The target is a DUF4242 domain-containing protein from Natrialbaceae.

Target sequence: MSEPELEDFLILRDLDEPLSGETFEAAAEGSVDAVQDLKDEGVGIRWVKSDVRTQQDGAVVGTVCHFQAEDEDTLYKHADRAGLPVTRIDRHGKTLANE

Starting nanobody, numbered sequentially along the chain: QVQLVESGGGLVQAGGSLRLSCAASGSIPRILKSGWYRQAPGKERELVAAIYQRGDTKYADSVKGRFTISRDNAKNTVYLQMNSLKPEDTAVYYCNFRIAVSDGSFAPSEDYWGKGTPVTVSS

Predicted starting complex, target first:
Amino acid sequence: MSEPELEDFLILRDLDEPLSGETFEAAAEGSVDAVQDLKDEGVGIRWVKSDVRTQQDGAVVGTVCHFQAEDEDTLYKHADRAGLPVTRIDRHGKTLANE
Amino acid sequence: QVQLVESGGGLVQAGGSLRLSCAASGSIPRILKSGWYRQAPGKERELVAAIYQRGDTKYADSVKGRFTISRDNAKNTVYLQMNSLKPEDTAVYYCNFRIAVSDGSFAPSEDYWGKGTPVTVSS
Repeated sequence: MSEPELEDFLILRDLDEPLSGETFEAAAEGSVDAVQDLKDEGVGIRWVKSDVRTQQDGAVVGTVCHFQAEDEDTLYKHADRAGLPVTRIDRHGKTLANE
Repeated sequence: QVQLVESGGGLVQAGGSLRLSCAASGSIPRILKSGWYRQAPGKERELVAAIYQRGDTKYADSVKGRFTISRDNAKNTVYLQMNSLKPEDTAVYYCNFRIAVSDGSFAPSEDYWGKGTPVTVSS
């Protein structure tokens, strides 16, 4: 099978309720395994990074995740295997930053 | 507080078929993954087949085309149909359920394991 072209996506994940950092990290452990499982099946996917969103007291309310993948369906497969919510998927454009 | 009950194992001739069942009971807020692993003597436990919350499936390469995983969500039961069995399929088969600790969309999960059901495939 030829190497698929990967596209960049941003995934918004909103939690139903805030979680402590400890609980959030425990719940997120499935993401690494799901990425590896999909790669082992020949699916084009790469987890680039995730930014964690918190309340003032540090409780986690969600993430914005940057993935490279073949398509959106791949990202839904990953989320299903990892037990992660998907609120919205957008294409990742350029990053604007202040130097 | 989740109990798993496996059934369907046994002795079968090569080329034969078996159907494994595993039912989960107790507090089951949300099943993220269910499936079957196997372990032959002296080897590590390996995944045979899994079915995830929304229905996606995964199979070990050695069983693709011969084994089929399915489930009945109303009964919290997972099945493994094993066709065209080979002597190398001989192992103890363990069912596994990964269950979230709460109904939340993002909750820690725990893996539960059956006690194992032996499958012996004779030539």

All structures and binding changes here are computed predictions, not laboratory measurements.

Problem: The binder's Tyr52, in CDR2, packs against the target's Arg81. Could Y52R weaken the predicted interaction?

Solution: Yes, it likely weakens it greatly. No reliable pose emerges, perhaps because an aromatic contact gives way to a positive charge beside Arg81. The starting design remains the reference, the best so far.

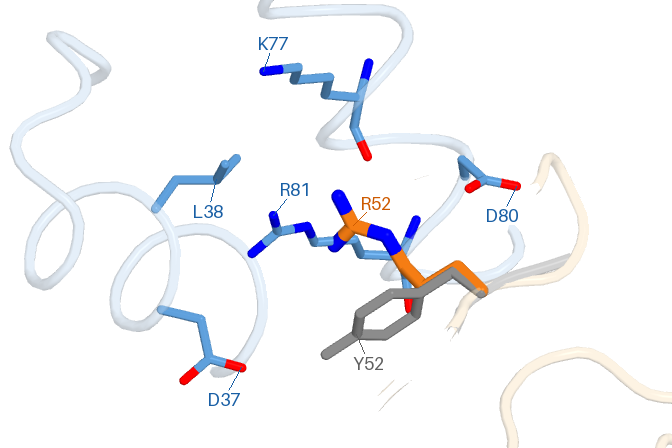
Y52R (old side chain gray, new orange) overlaid on the earlier pose near target Lys77, Asp80 and Arg81 (blue). Dashes in these pictures mark polar contacts in a single prediction; the text follows the consensus of the predictions, so the two can differ.

Problem: Lys58 in CDR2 forms a salt bridge with target Asp37 and rests against Glu41. Would K58H be expected to bind less well than the reference?

Solution: No, it is predicted to bind better, and becomes the reference. His58 keeps only the Glu41 contact, but binder Lys33 takes over Asp37, while Tyr52 hydrogen-bonds to Glu41 and Gln53 to the Asp80 backbone. These indirect gains may outweigh the contacts lost elsewhere.

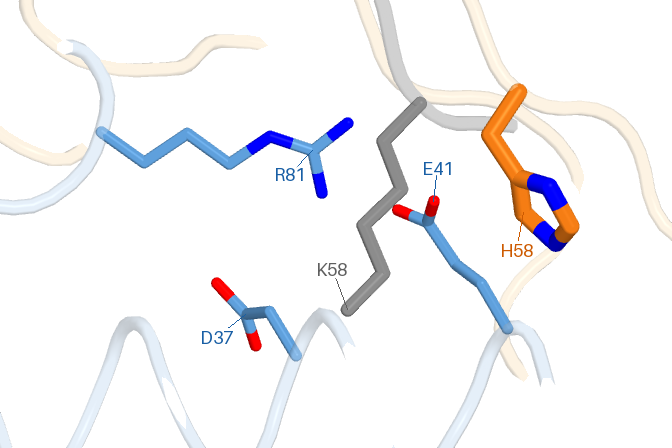
K58H beside target Asp37, Glu41 and Arg81.

Problem: Binder Leu32 grazes target residues 80–83, His58 rests on Glu41, and Thr57 and Gly104 make no lasting contact. Is L32R/T57I/H58K/G104S a stronger or weaker candidate?

Solution: Weaker, the model suggests. Arg32 meets Gly83, Lys58 pairs with Glu41, Ser104 brushes Asp16 and Glu17, and Ile57 stays clear. The bonds just gained by binder Lys33, Tyr52 and Gln53 disappear, which may explain the decline.

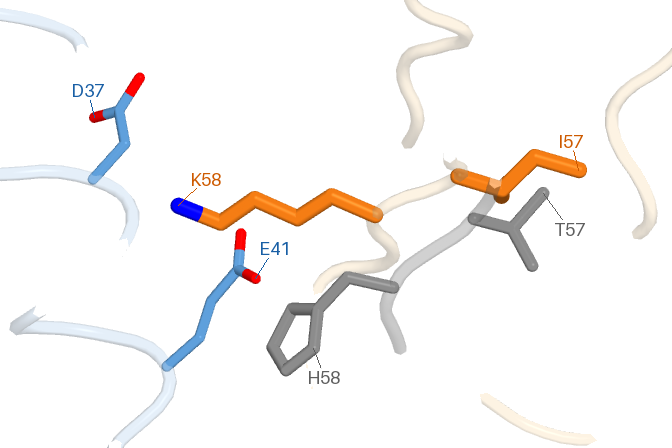
H58K and T57I near target Asp37 and Glu41.

Problem: Binder Gln53 hydrogen-bonds to the backbone of target Asp80, and His58 touches Glu41. Is Q53L/H58K predicted to bind more weakly or more strongly?

Solution: More weakly, the prediction suggests. Leu53 bonds to Asp80 through its own backbone, and Lys58 pairs with Glu41 but lies near the like-charged Arg81. Binder Lys33 and Tyr52 again lose their bonds to Asp37 and Glu41, a possible cost.

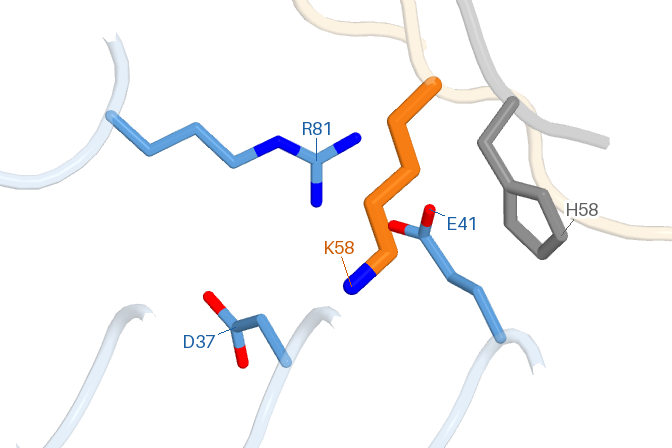
H58K among target Asp37, Glu41 and Arg81.

Problem: Binder Gln53 bonds to target Asp80, while Pro108 in CDR3 lies against helix residues Ala26 and Ala27. Could Q53L/P108L weaken the modelled interaction?

Solution: Yes, severely: the model cannot settle on a complex. Leu53 allowed a pose in the previous design, so suspicion falls on losing the compact, rigid proline, though neither edit is isolated.

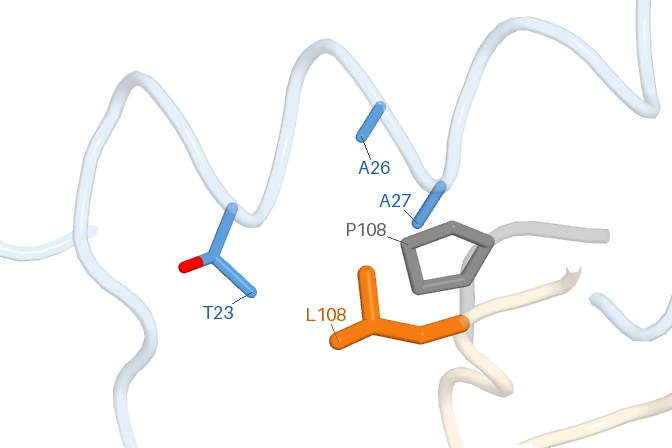
P108L facing target Thr23, Ala26 and Ala27.

Problem: Binder Phe106 sits in a largely hydrophobic patch including target Leu15, Leu19, Phe24, Ala27 and Leu84. Arg98 contacts Asp33 and pairs with Asp37, Pro108 covers Ala26 and Ala27, and Leu32 grazes residues 80–83. Would L32F/R98Q/F106Y/P108S be expected to bind less well?

Solution: Yes, far less well in the prediction, which finds no dependable pose. Removing a salt bridge and bringing hydroxyls to nonpolar surfaces could both contribute.

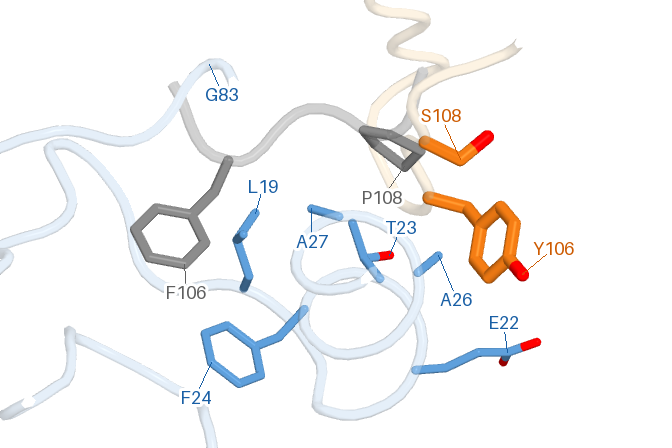
F106Y and P108S overlaid on the earlier pose near target Leu19, Phe24, Ala26 and Ala27.

Problem: Binder Tyr52 hydrogen-bonds to target Glu41 and Arg81, and Arg54 pairs with Asp73 and contacts Asp80. Gly104 has no steady partner, and Phe106 occupies the hydrophobic patch. Is Y52W/R54L/G104S/F106L a stronger or weaker candidate?

Solution: Stronger, it seems from the model, and it becomes the reference. Trp52 packs on Arg81, Leu54 keeps the packing and backbone bond to Asp80, and Leu106 still reaches the patch's core. Ser104 adds a hydrogen bond to Glu17, and binder Ser105 regains a backbone bond to Asp16. Firmer bonding to this acidic loop may help, but no edit earns the credit alone.

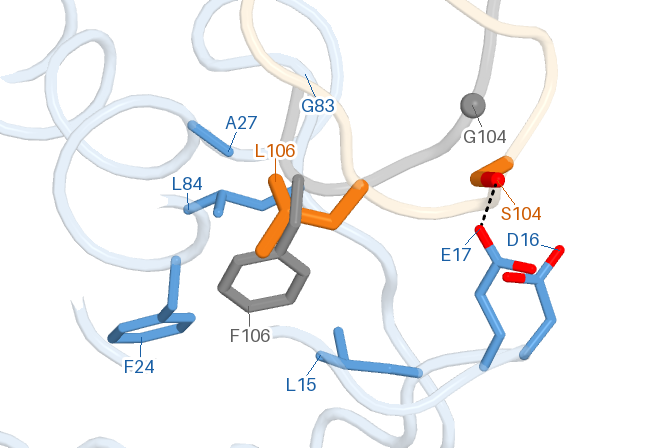
F106L and G104S beside target Leu15, Glu17, Phe24 and Leu84.

Problem: Binder Trp52 and Leu54 pack on target Arg81 and Asp80, Asp56 touches Lys77 and pairs with Arg81, and Ser105 hydrogen-bonds to Asp16. Would W52E/L54H/D56Y/S105Y be expected to bind more weakly or more strongly?

Solution: Much more weakly, most likely, as the model yields no convincing complex. Aromatic packing, a salt bridge and a small hydrogen-bonding side chain all go together, so the cause cannot be singled out.

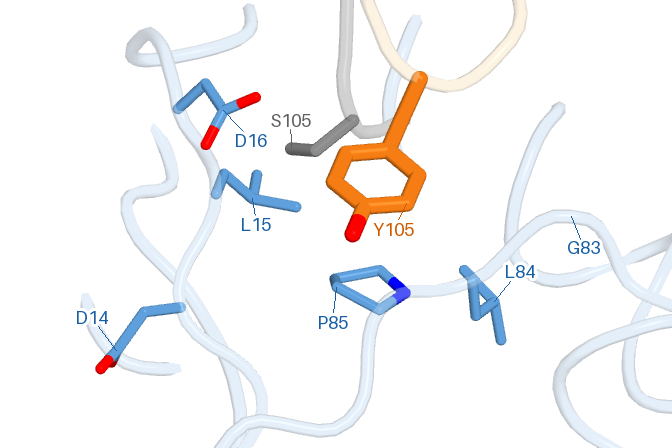
S105Y near target Leu15, Asp16 and Pro85.

Problem: Binder Leu54 rests on target Asp80, and Leu106 nestles in the hydrophobic patch. Could L54S/L106R weaken the computed interaction?

Solution: Yes, a large loss is predicted, with no trustworthy pose. Burying a charge among nonpolar residues is the likelier culprit, although Ser54 also offers less packing surface.

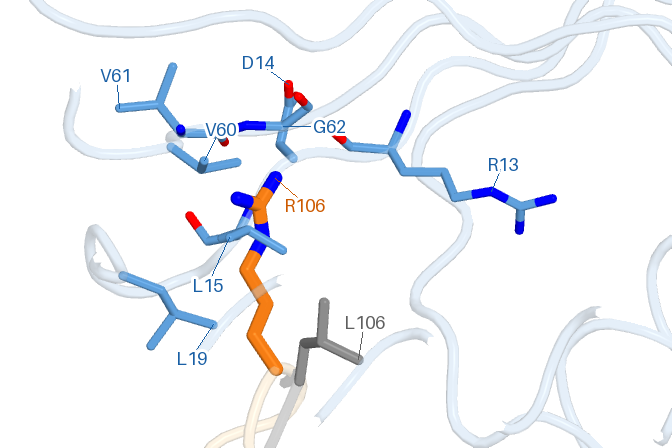
L106R overlaid on the earlier pose near target Arg13, Leu15 and Leu19.

Problem: Asp103 in CDR3 only brushes target Asp16. Is D103G predicted to bind less well?

Solution: No, it is expected to bind about as well, and the reference stands. Gly103 makes no lasting contact, suggesting that this side chain contributes little.

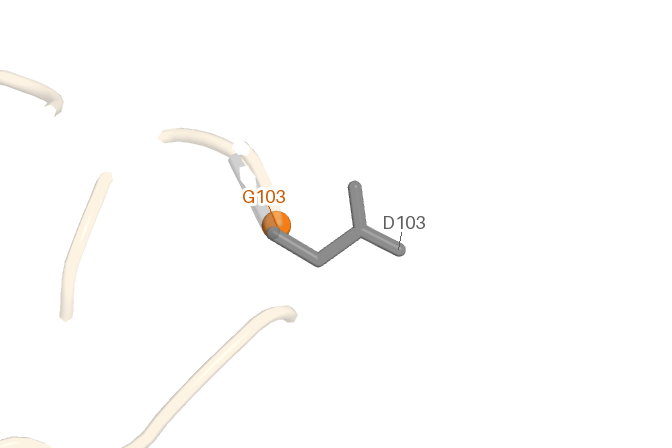
D103G, with no target residue close enough to draw.

Problem: Binder His58 rests on target Glu41, while Val101 in CDR3 has no steady partner. Is H58K/V101S a stronger or weaker candidate?

Solution: Stronger, the prediction indicates, and it becomes the reference. Lys58 forms a salt bridge with Glu41, Trp52 extends its packing to Asp80, and Ser101 stays out of contact. Lysine also appeared in weaker designs, but here the Lys33 and Tyr52 bonds are already gone, so it may have less to disrupt. An indirect benefit from Ser101 is also possible.

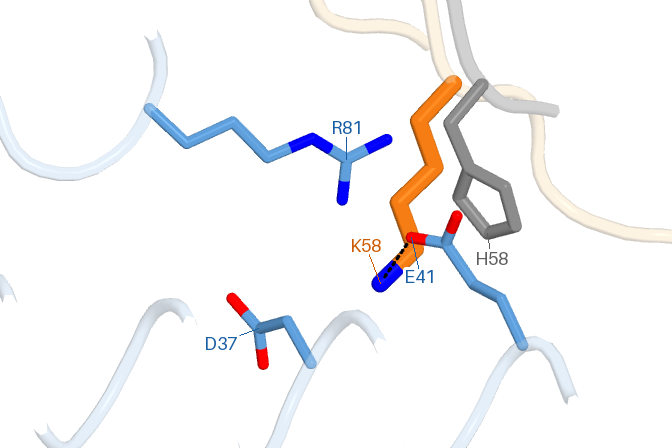
H58K alongside target Asp37, Glu41 and Arg81.

Problem: Binder Pro108 packs against target Thr23, Ala26 and Ala27. Is P108S predicted to bind more weakly or more strongly?

Solution: More weakly, according to the model. Ser108 merely grazes Ala27. Proline's ring probably both fits this shallow helical surface and stiffens CDR3, which serine cannot do.

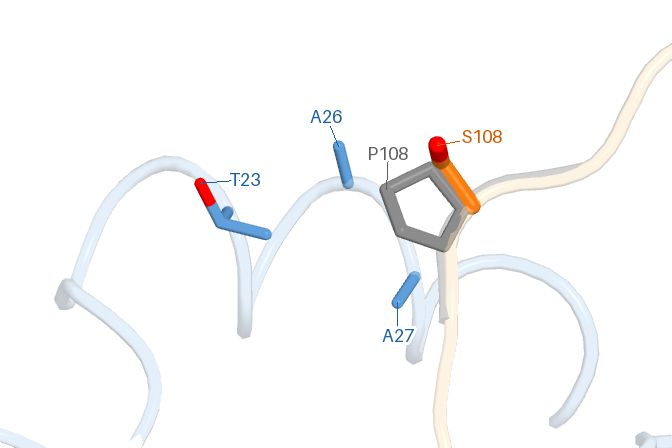
P108S opposite target Thr23, Ala26 and Ala27.

Problem: Binder Asp56 now pairs with target Lys77 and Arg81, Ser104 bonds to Glu17, Leu106 fills the hydrophobic patch, and Pro108 lies on the adjoining helix. Could D56Y/S104T/L106T/P108L weaken the predicted interaction?

Solution: Yes, it likely weakens it sharply, leaving no credible pose. Lost charge pairing in CDR2 and poorer packing in CDR3 are both plausible causes.

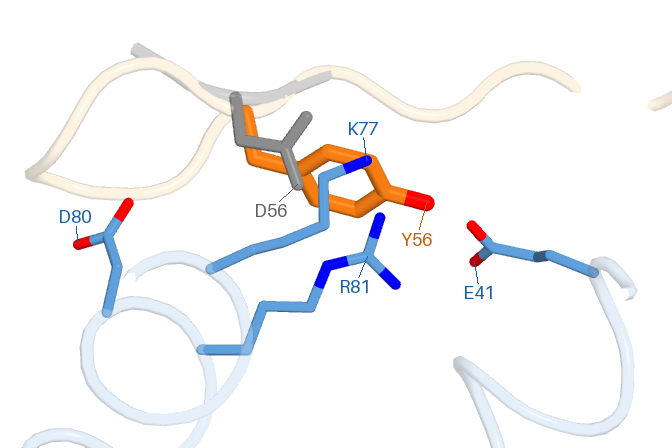
D56Y overlaid on the earlier pose near target Lys77, Asp80 and Arg81.

Problem: Binder Trp52 packs on target Asp80 and Arg81, Gln53 bonds to Asp80 through its backbone, Gly55 grazes Asp80, and Leu106 sits in the patch. Would W52H/Q53P/G55I/L106I be expected to bind less well?

Solution: Yes, the prediction is far poorer and its pose unreliable. Proline lacks a backbone NH, and replacing glycine may strain the CDR2 turn. These companions prevent a verdict on His52 or Ile106.

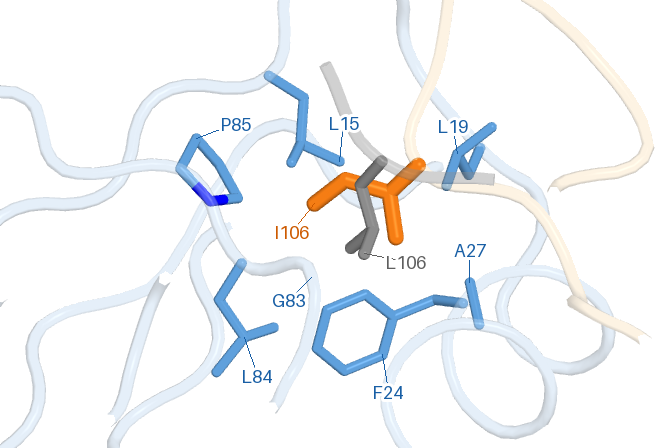
L106I overlaid on the earlier pose among target Leu15, Leu19, Phe24 and Leu84.

Problem: Binder Asp56 forms salt bridges with target Lys77 and Arg81. Is D56L a stronger or weaker candidate?

Solution: Much weaker, it seems, since this edit alone leaves the model unable to place the binder reliably. Leucine resembles aspartate in size but is uncharged, suggesting that these basic residues need an acidic partner. That also fits both designs containing Tyr56.

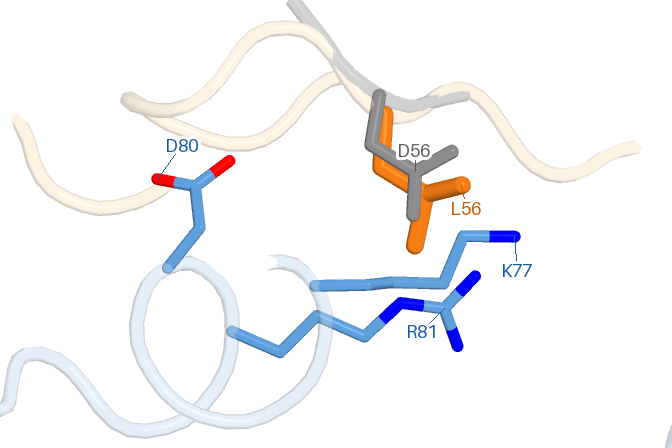
D56L overlaid on the earlier pose near target Lys77, Asp80 and Arg81.

Problem: Ser34 in CDR1 has no steady partner, and binder Asp103 brushes target Asp16. Would S34M/D103G be expected to bind more weakly or more strongly?

Solution: Probably neither; predicted binding is roughly equal, and the reference stays. Neither new residue holds a contact, which likely explains the tolerance.

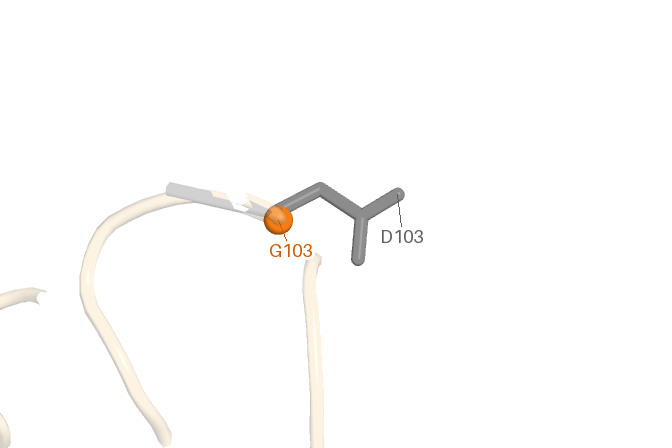
D103G, with no target residue within drawing range.

The best design carries Y52W/R54L/V101S/G104S/F106L, with Lys58 restored. It has a confidently modelled interface and is predicted to bind far better than the start.

Final sequence: QVQLVESGGGLVQAGGSLRLSCAASGSIPRILKSGWYRQAPGKERELVAAIWQLGDTKYADSVKGRFTISRDNAKNTVYLQMNSLKPEDTAVYYCNFRIASSDSSLAPSEDYWGKGTPVTVSS

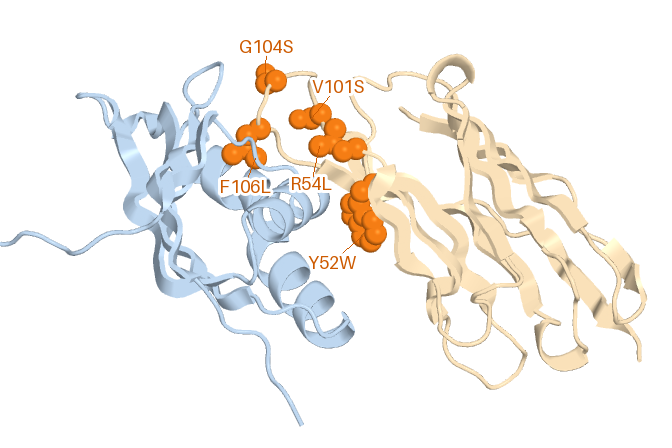
The final complex, with the target pale blue, the binder pale orange and side chains that differ from the start as orange spheres.

The predictions favor a binder that grips this target with both CDR2 and CDR3. In CDR2, they favor an acid at 56 for target Lys77 and Arg81, a large aromatic at 52 against Arg81, and backbones at 53 and 54 able to bond to Asp80. Lysine at 58 suits Glu41, though its value depends on the other edits.

In CDR3, they favor serines at 104 and 105 for target Glu17 and Asp16, leucine or phenylalanine at 106 for the Leu15/Leu19/Phe24/Ala27/Leu84 patch, and proline at 108 against Thr23, Ala26 and Ala27. Binder positions 34 and 103 appear tolerant.

Single edits argue against arginine at 52, leucine at 56 and serine at 108. Combined edits suggest, less firmly, avoiding polar or charged side chains at 106, bulk at 105 and changes that distort the CDR2 turn.